# A minibinder interface on an AraC effector-binding domain

The target is an AraC effector-binding domain-containing protein from Photobacterium, possibly one domain of a longer chain. Its site combines a helix face, neighbouring loops and strands bearing aromatic and aliphatic side chains. All structures and outcomes here are computed predictions, not measurements.

Target sequence: MQKETLAAGWLAYVEVTGPYGENYKPALQTLFSWAGKKGLEGGQCIFVYLDDVETTSPQDCRTRVGVTVPEGTSTDGVIALMHLPGGEYATLRKQVTDESQYAPYWQQLNQELSAVSSLSIDGERPCFELYHSVDEENDICDTSFCIPVK

Starting binder, 67 residues: GLGDEFRMPESAAKILAEMDSMSIEELKERHDAYEQKVEDNGGDQDSDDAVVAAILYAEYAAREAAQ

The predicted pose of the binder on its target:
Amino acid sequence: MQKETLAAGWLAYVEVTGPYGENYKPALQTLFSWAGKKGLEGGQCIFVYLDDVETTSPQDCRTRVGVTVPEGTSTDGVIALMHLPGGEYATLRKQVTDESQYAPYWQQLNQELSAVSSLSIDGERPCFELYHSVDEENDICDTSFCIPVK
Amino acid sequence: GLGDEFRMPESAAKILAEMDSMSIEELKERHDAYEQKVEDNGGDQDSDDAVVAAILYAEYAAREAAQ
Repeated sequence: MQKETLAAGWLAYVEVTGPYGENYKPALQTLFSWAGKKGLEGGQCIFVYLDDVETTSPQDCRTRVGVTVPEGTSTDGVIALMHLPGGEYATLRKQVTDESQYAPYWQQLNQELSAVSSLSIDGERPCFELYHSVDEENDICDTSFCIPVK
Repeated sequence: GLGDEFRMPESAAKILAEMDSMSIEELKERHDAYEQKVEDNGGDQDSDDAVVAAILYAEYAAREAAQ
């Protein structure tokens, strides 16, 4: 685990409601086709998790699957825009090679954060996964798991 | 987390290549046909047909918003 300051940014996204880890493909393919038409393929993919699984039923959980975009980017139709807050985050960076690794890595980050008595989760900002790169040939996602802290 | 969802289905790639030549009415017709395929297959939102339906709907919605 590292503590790092992340810059704020803008995210174009499609929101998916339902159990985390499920039914992302139509939303992601919609987002990627939109980004391609806008000439925005250079942005980073970010998955924002809006709801706490311990207090929210799986069917009500919201994921925003998005790509970073320049300030001033316009969106329409099913694509929405959000400001992703900057500030202090507890982060874990991993080479994800299989979907089953996401839950254990989130558990690892939460366990490591809970051991640091000087830090607490900032409930005013969302958790997210930041994709530094996606190696499609080898199915490797270079991923930072990010919990906002104060 | 991101799995293989970054892999575009071949049927979706074909629709994207054709989409600029479709009218708004054709977009709706094609979307409705793919939605029916998804319903006929039990509503599977991980299917290639669900991806195609989503791409067609997004273009339809964007053109409606621009009117």

The binder meets the site mainly through its N-terminal loop and helix 3. Each variant is made from, and compared with, the reference, meaning the best design so far. Edits always refer to the binder.

## The N-terminal loop and the loop before helix 3

Phe6Tyr + Asp46Leu changes a ring resting on target Val134 and Glu136 and an aspartate grazing target Asn23 and Lys25. For predicted binding, the pair is very harmful. No reliable pose emerges, and either edit could be responsible.

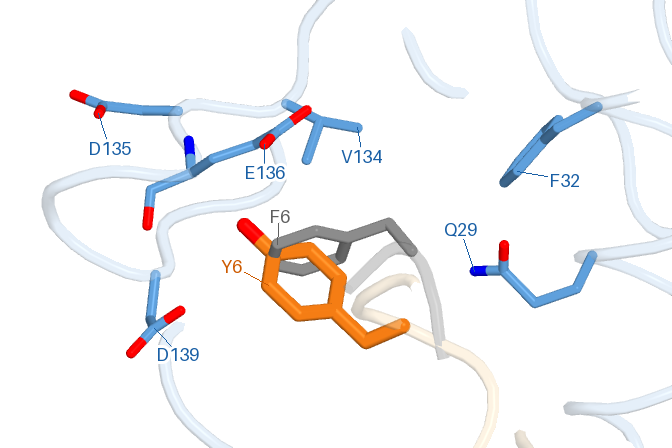
Phe6Tyr overlaid on the reference pose near target Val134, Glu136 and Asp139, with the old side chain gray, the new one orange and target residues blue. These views use one predicted model apiece and draw its polar contacts as dashes; the discussion ignores those that don't recur across predictions.

Leu2Gln + Asp48Asn replaces a leucine lodged against target Phe47, Tyr131, Val134 and Cys141, and an aspartate just reaching target Lys25. Next to the reference, this variant is predicted to bind far worse. Its placement is uncertain; a polar amide plausibly suits that greasy patch poorly, though the edits are not separated.

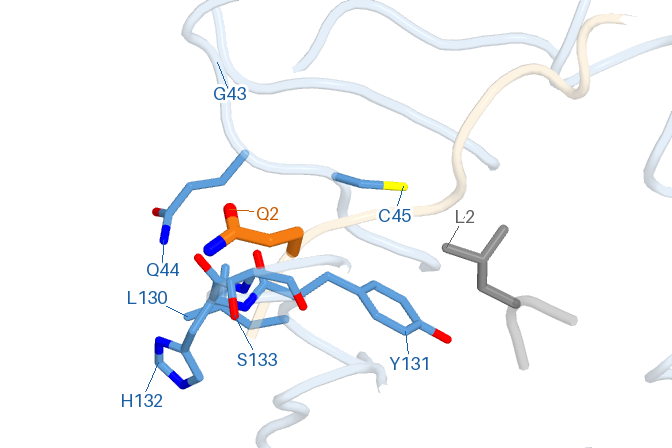
Leu2Gln overlaid on the reference pose near target Cys45, Leu130 and Tyr131.

Gly1Phe + Asp46Glu adds a ring where glycine offers only a backbone hydrogen bond to target Tyr49, and lengthens the acid beside target Asn23. The predicted effect on binding is neutral, so neither edit is kept. Phe1 nestles among target Tyr24, Tyr49, Tyr102 and Trp106, while Glu46 hydrogen-bonds to the backbone of target Asn23 and Tyr24. Why these extra contacts bring no gain is unclear.

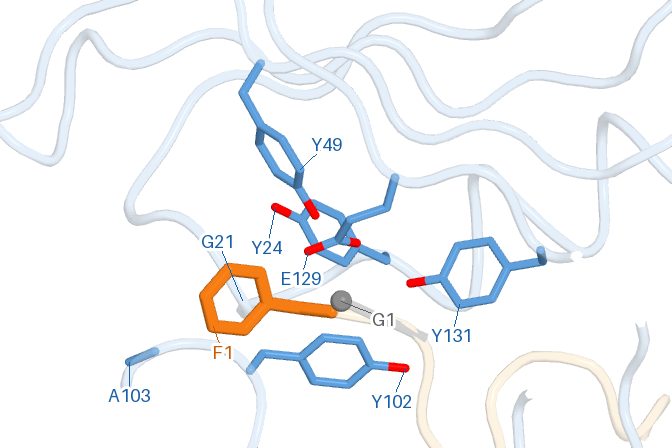
Gly1Phe among target Tyr24, Tyr49, Tyr102 and Tyr131.

Leu2Glu alone puts a charge where leucine meets target Phe47, Tyr131, Val134 and Cys141. For modelled binding, it is very harmful. There is no dependable pose, probably because a carboxylate is costly to strip of water and cannot replace leucine's nonpolar packing.

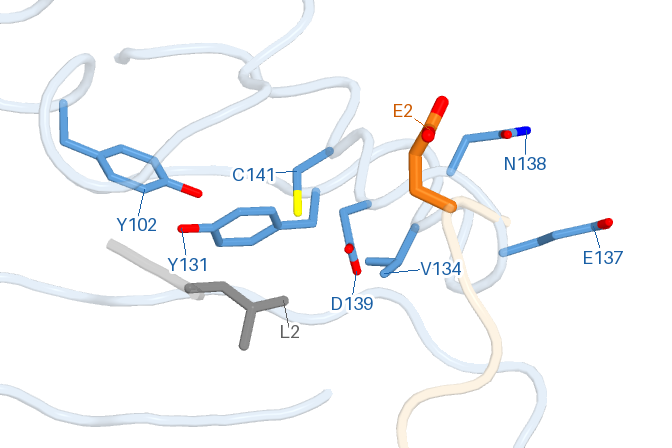
Leu2Glu overlaid on the reference pose near target Tyr131, Val134, Asp139 and Cys141.

## Helix 3 and the neighbouring loops

Ile55Leu alters a helix 3 residue lightly touching target Gln29, Thr30 and Ser33. The variant is predicted to bind better and becomes the reference. Leu55 makes the same marginal contacts, so these do not explain the gain. Elsewhere, binder Ala61 reaches target Gly77, binder Asp4 leaves the like-charged target Glu99, and binder Pro9 loses target Gln29. Leucine's greater preference for helices may help seat this segment.

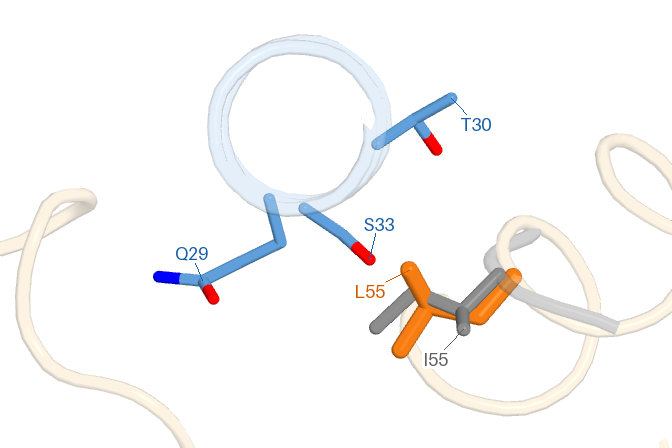
Ile55Leu beside target Gln29, Thr30 and Ser33.

Phe6Tyr + Arg7Leu changes the ring on target Val134 and Glu136, plus an arginine that bonds to the backbone of target Glu136 and forms a salt bridge with target Asp139. The computed effect on binding is neutral, and the reference stands. Leu7 loses both arginine interactions, while Tyr6 gains a possibly compensating hydrogen bond to target Asp139. This tolerance of tyrosine casts some suspicion on Asp46Leu in the first variant.

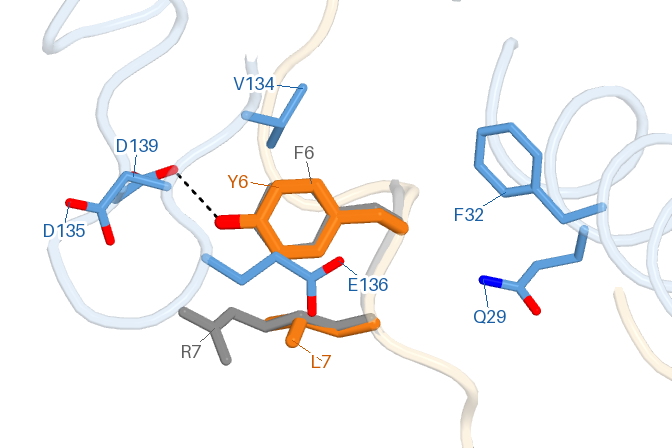
Phe6Tyr + Arg7Leu near target Gln29, Val134, Glu136 and Asp139.

Phe6Ile + Leu55Ala removes that same ring and trims the leucine near target Thr30 and Ser33. For predicted binding, the combination is severely harmful. No convincing pose remains; lost nonpolar bulk at either position could be the cause.

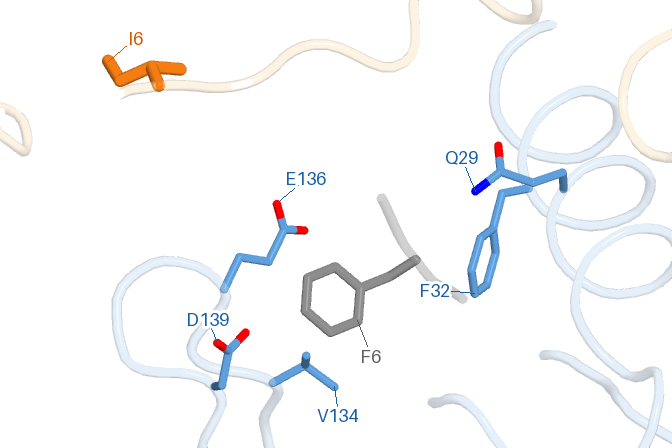
Phe6Ile overlaid on the reference pose near target Phe32, Val134 and Glu136.

Ala54Arg + Ala65Leu enlarges one alanine sitting against target Pro26 and another skimming target Asp76 and Gly77. Next to the reference, the variant is expected to bind far worse. Its pose is unreliable. Arginine may be too large for the close approach to target Pro26, although it is not tested alone.

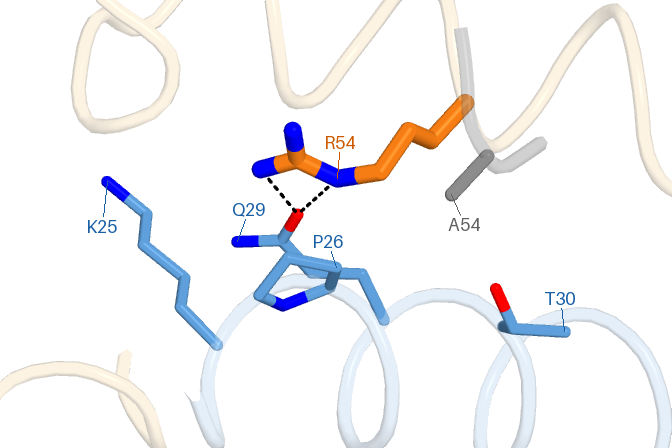
Ala54Arg near target Lys25, Pro26, Gln29 and Thr30.

Asp46Glu by itself extends an acid at the fringe of target Asn23, Tyr24 and Lys25. Its predicted effect on binding is neutral, and it is not retained. Glutamate lies against target Asn23 and hydrogen-bonds to the backbone there and at Tyr24. Such bonds may do little more than replace those to water.

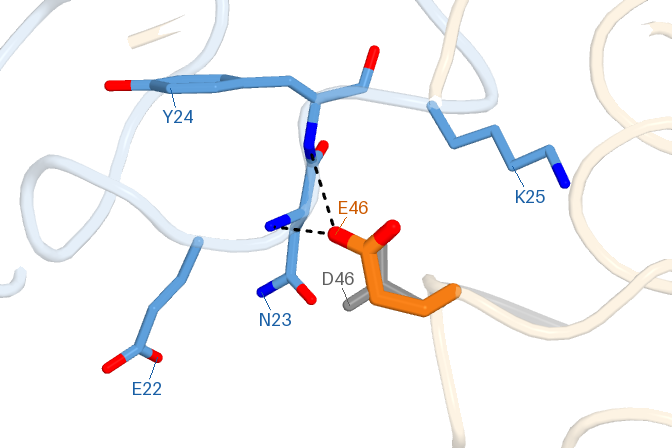
Asp46Glu beside target Glu22, Asn23, Tyr24 and Lys25.

Pro9His + Gln45Tyr replaces loop residues leaning on target Lys25 and Asn23, respectively. For modelled binding, these edits are very harmful. The binder cannot be placed with confidence, perhaps because proline's rigidity is lost or either new ring crowds the target.

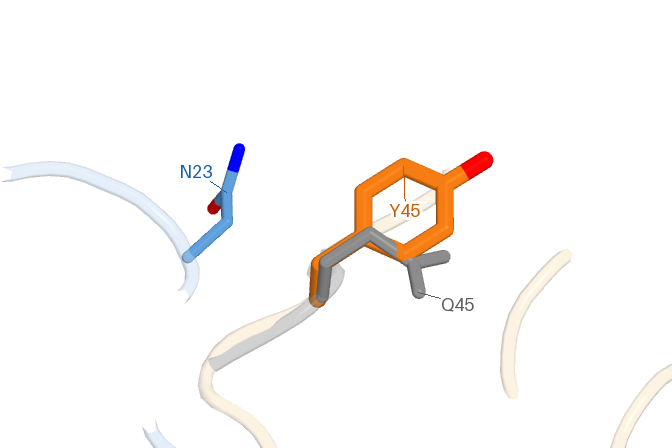
Gln45Tyr overlaid on the reference pose beside target Asn23.

## The ends of helix 3 and the N-terminal loop

Ala61Val + Ala65Glu changes an alanine resting on target Gly77 and another brushing target Asp76 and Gly77. The variant is predicted to bind better, and both edits enter the reference. Val61 covers target Val78 as well as Gly77, while Glu65 hydrogen-bonds to the backbone of target Gly77. Either could secure the helix end, even though binder Asp4 again approaches target Glu99.

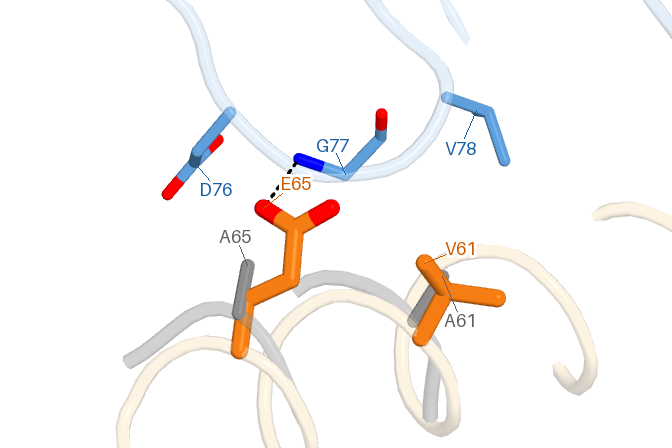
Ala61Val + Ala65Glu beside target Asp76, Gly77 and Val78.

Asp4Pro + Glu59Gln removes the acid near target Glu99 and another that forms a salt bridge with target Lys37. The expected effect on binding is strongly negative. No trustworthy pose results. Losing the bridge or constraining the loop backbone may outweigh any relief of repulsion.

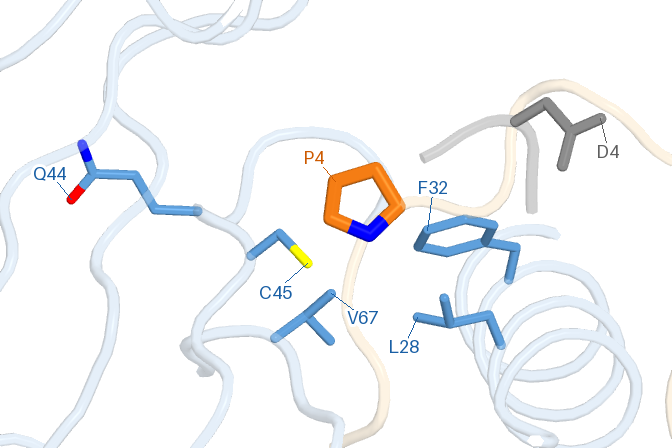
Asp4Pro overlaid on the reference pose near target Leu28, Phe32 and Cys45.

Gly1Phe + Ala50Ile replaces the glycine bonded to target Tyr49 and an alanine just touching target Pro26. For predicted binding, the pair is very harmful, and the pose is uncertain. Since Phe1 is tolerated in an earlier variant, a bulky, branched residue at position 50 is the likelier cause.

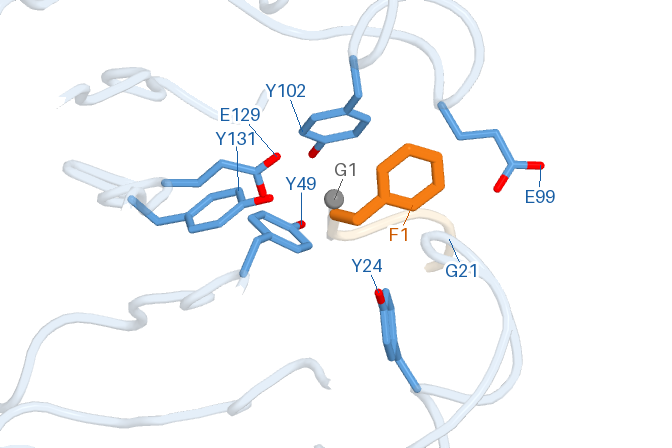
Gly1Phe near target Tyr24, Tyr49, Glu99 and Tyr102.

Leu2Pro + Glu5Ile changes the leucine on target Phe47, Tyr131 and Cys141, and a glutamate lying along target Tyr24, Lys25 and Leu28, close to Glu99. This variant is predicted to bind better and becomes the reference.

The loop settles differently. Pro2 meets target Val96, Thr97, Asp98, Asp139 and Cys141, while Ile5 contacts target Lys25, Leu28 and Phe47. Binder Gly1 loses its bond to target Tyr49, binder Gly3 gains one to target Asp139, and binder Asp4 leaves target Glu99 for a salt bridge with target Lys25. Ile5 plausibly takes over part of leucine's hydrophobic role, but neither edit can be credited alone.

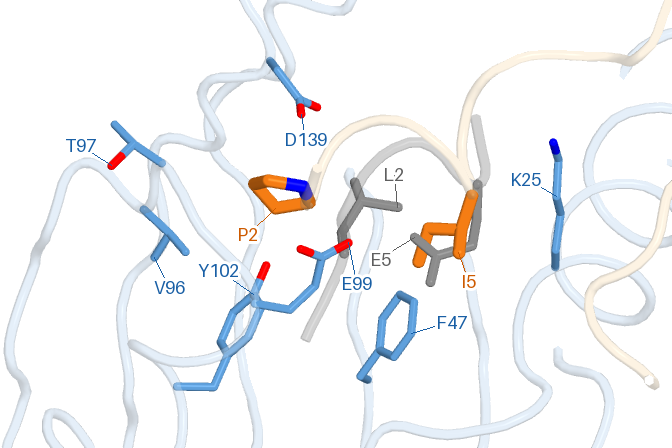
Leu2Pro + Glu5Ile near target Lys25, Phe47, Val96 and Asp139, with the old binder overlaid on the new pose.

Phe6Tyr + Glu65Tyr alters a ring now surrounded by target Leu28, Phe32, Cys45, Tyr131, Val134 and Glu136, and the acid bonded to target Gly77. The predicted effect on binding is strongly negative, with no reliable pose. This more enclosed setting may not accept the hydroxyl tolerated earlier, or losing the Glu65 hydrogen bond may matter.

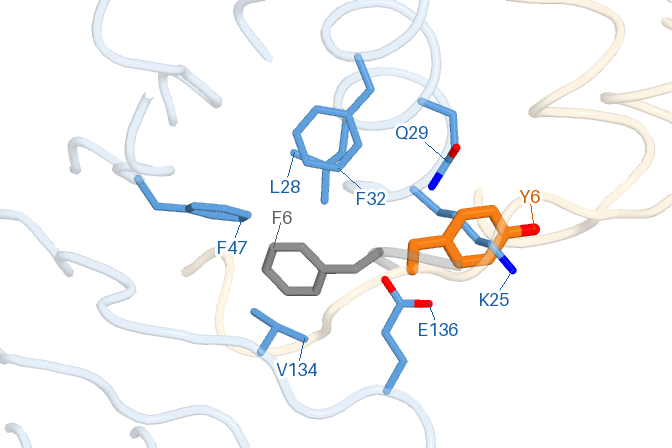
Phe6Tyr overlaid on the reference pose near target Leu28, Phe32, Phe47 and Val134.

Phe6Ile + Leu16Phe replaces the same enclosed ring and a helix 1 leucine against target Ser33. For computed binding, the pair is severely harmful, again leaving the pose uncertain. Both Ile6 variants fare badly, suggesting that isoleucine cannot stand in for a flat ring, though each carries a second edit.

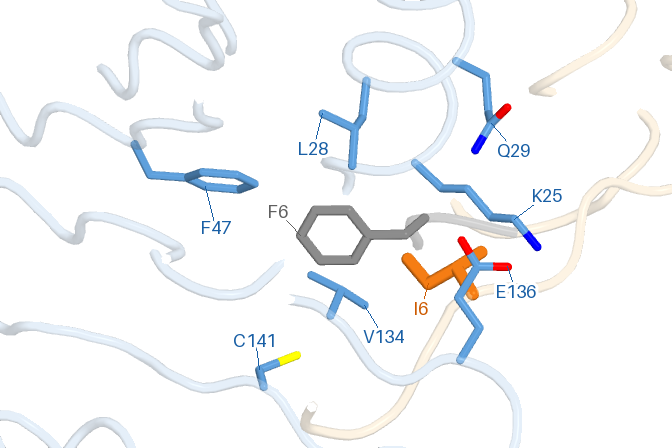
Phe6Ile overlaid on the reference pose near target Leu28, Phe47, Val134 and Cys141.

Arg7Glu reverses the charge of a residue hydrogen-bonded to target Lys25 and to the backbone of target Glu136. Next to the reference, the variant is predicted to bind about equally well and is not kept. Glu7 retains its backbone bond to target Lys25 but sits near the like-charged target Glu136, while binder Pro2 gains contact with target Glu99. As with Leu7, the backbone seems to matter more than the side chain.

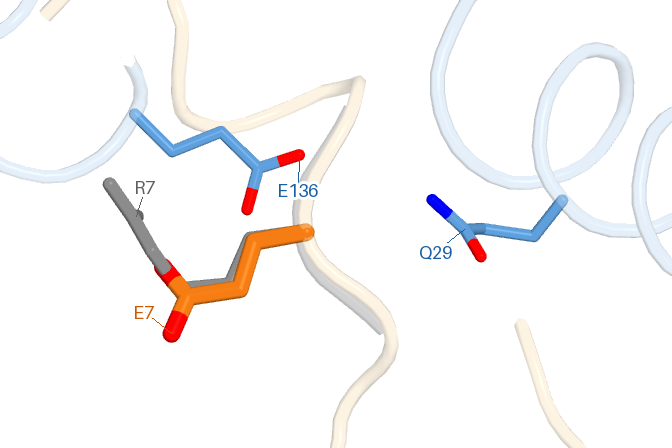
Arg7Glu near target Gln29 and Glu136.

## The whole interface

The best design carries Leu2Pro + Glu5Ile + Ile55Leu + Ala61Val + Ala65Glu. It is predicted to bind far better than the start, with a confidently modelled interface.

Final sequence: GPGDIFRMPESAAKILAEMDSMSIEELKERHDAYEQKVEDNGGDQDSDDAVVAALLYAEYVAREEAQ

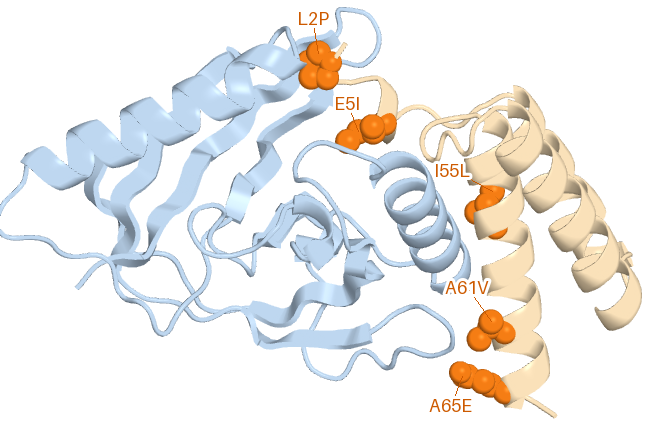
The final complex, with the target pale blue, the binder pale orange and side chains that differ from the start as orange spheres.

The predictions favor nonpolar anchors in the binder's N-terminal loop: Pro2 by target Val96 and Cys141, together with Ile5 on target Leu28 and Phe47, and Phe6 against target Phe32 and Val134. Binder Asp4 complements target Lys25, while position 7 accepts varied side chains.

Along helix 3, they favor small residues at 50 and 54 facing target Pro26, leucine at 55, an acid at 59 for target Lys37, and Val61 with Glu65 at the target's Gly77 loop. They argue against glutamate at binder position 2 and, less certainly because the edits come in pairs, against glutamine there, isoleucine at 6, proline at 4, leucine at 46 and replacing Pro9. Extra contacts at binder positions 1 and 46 bring no predicted benefit.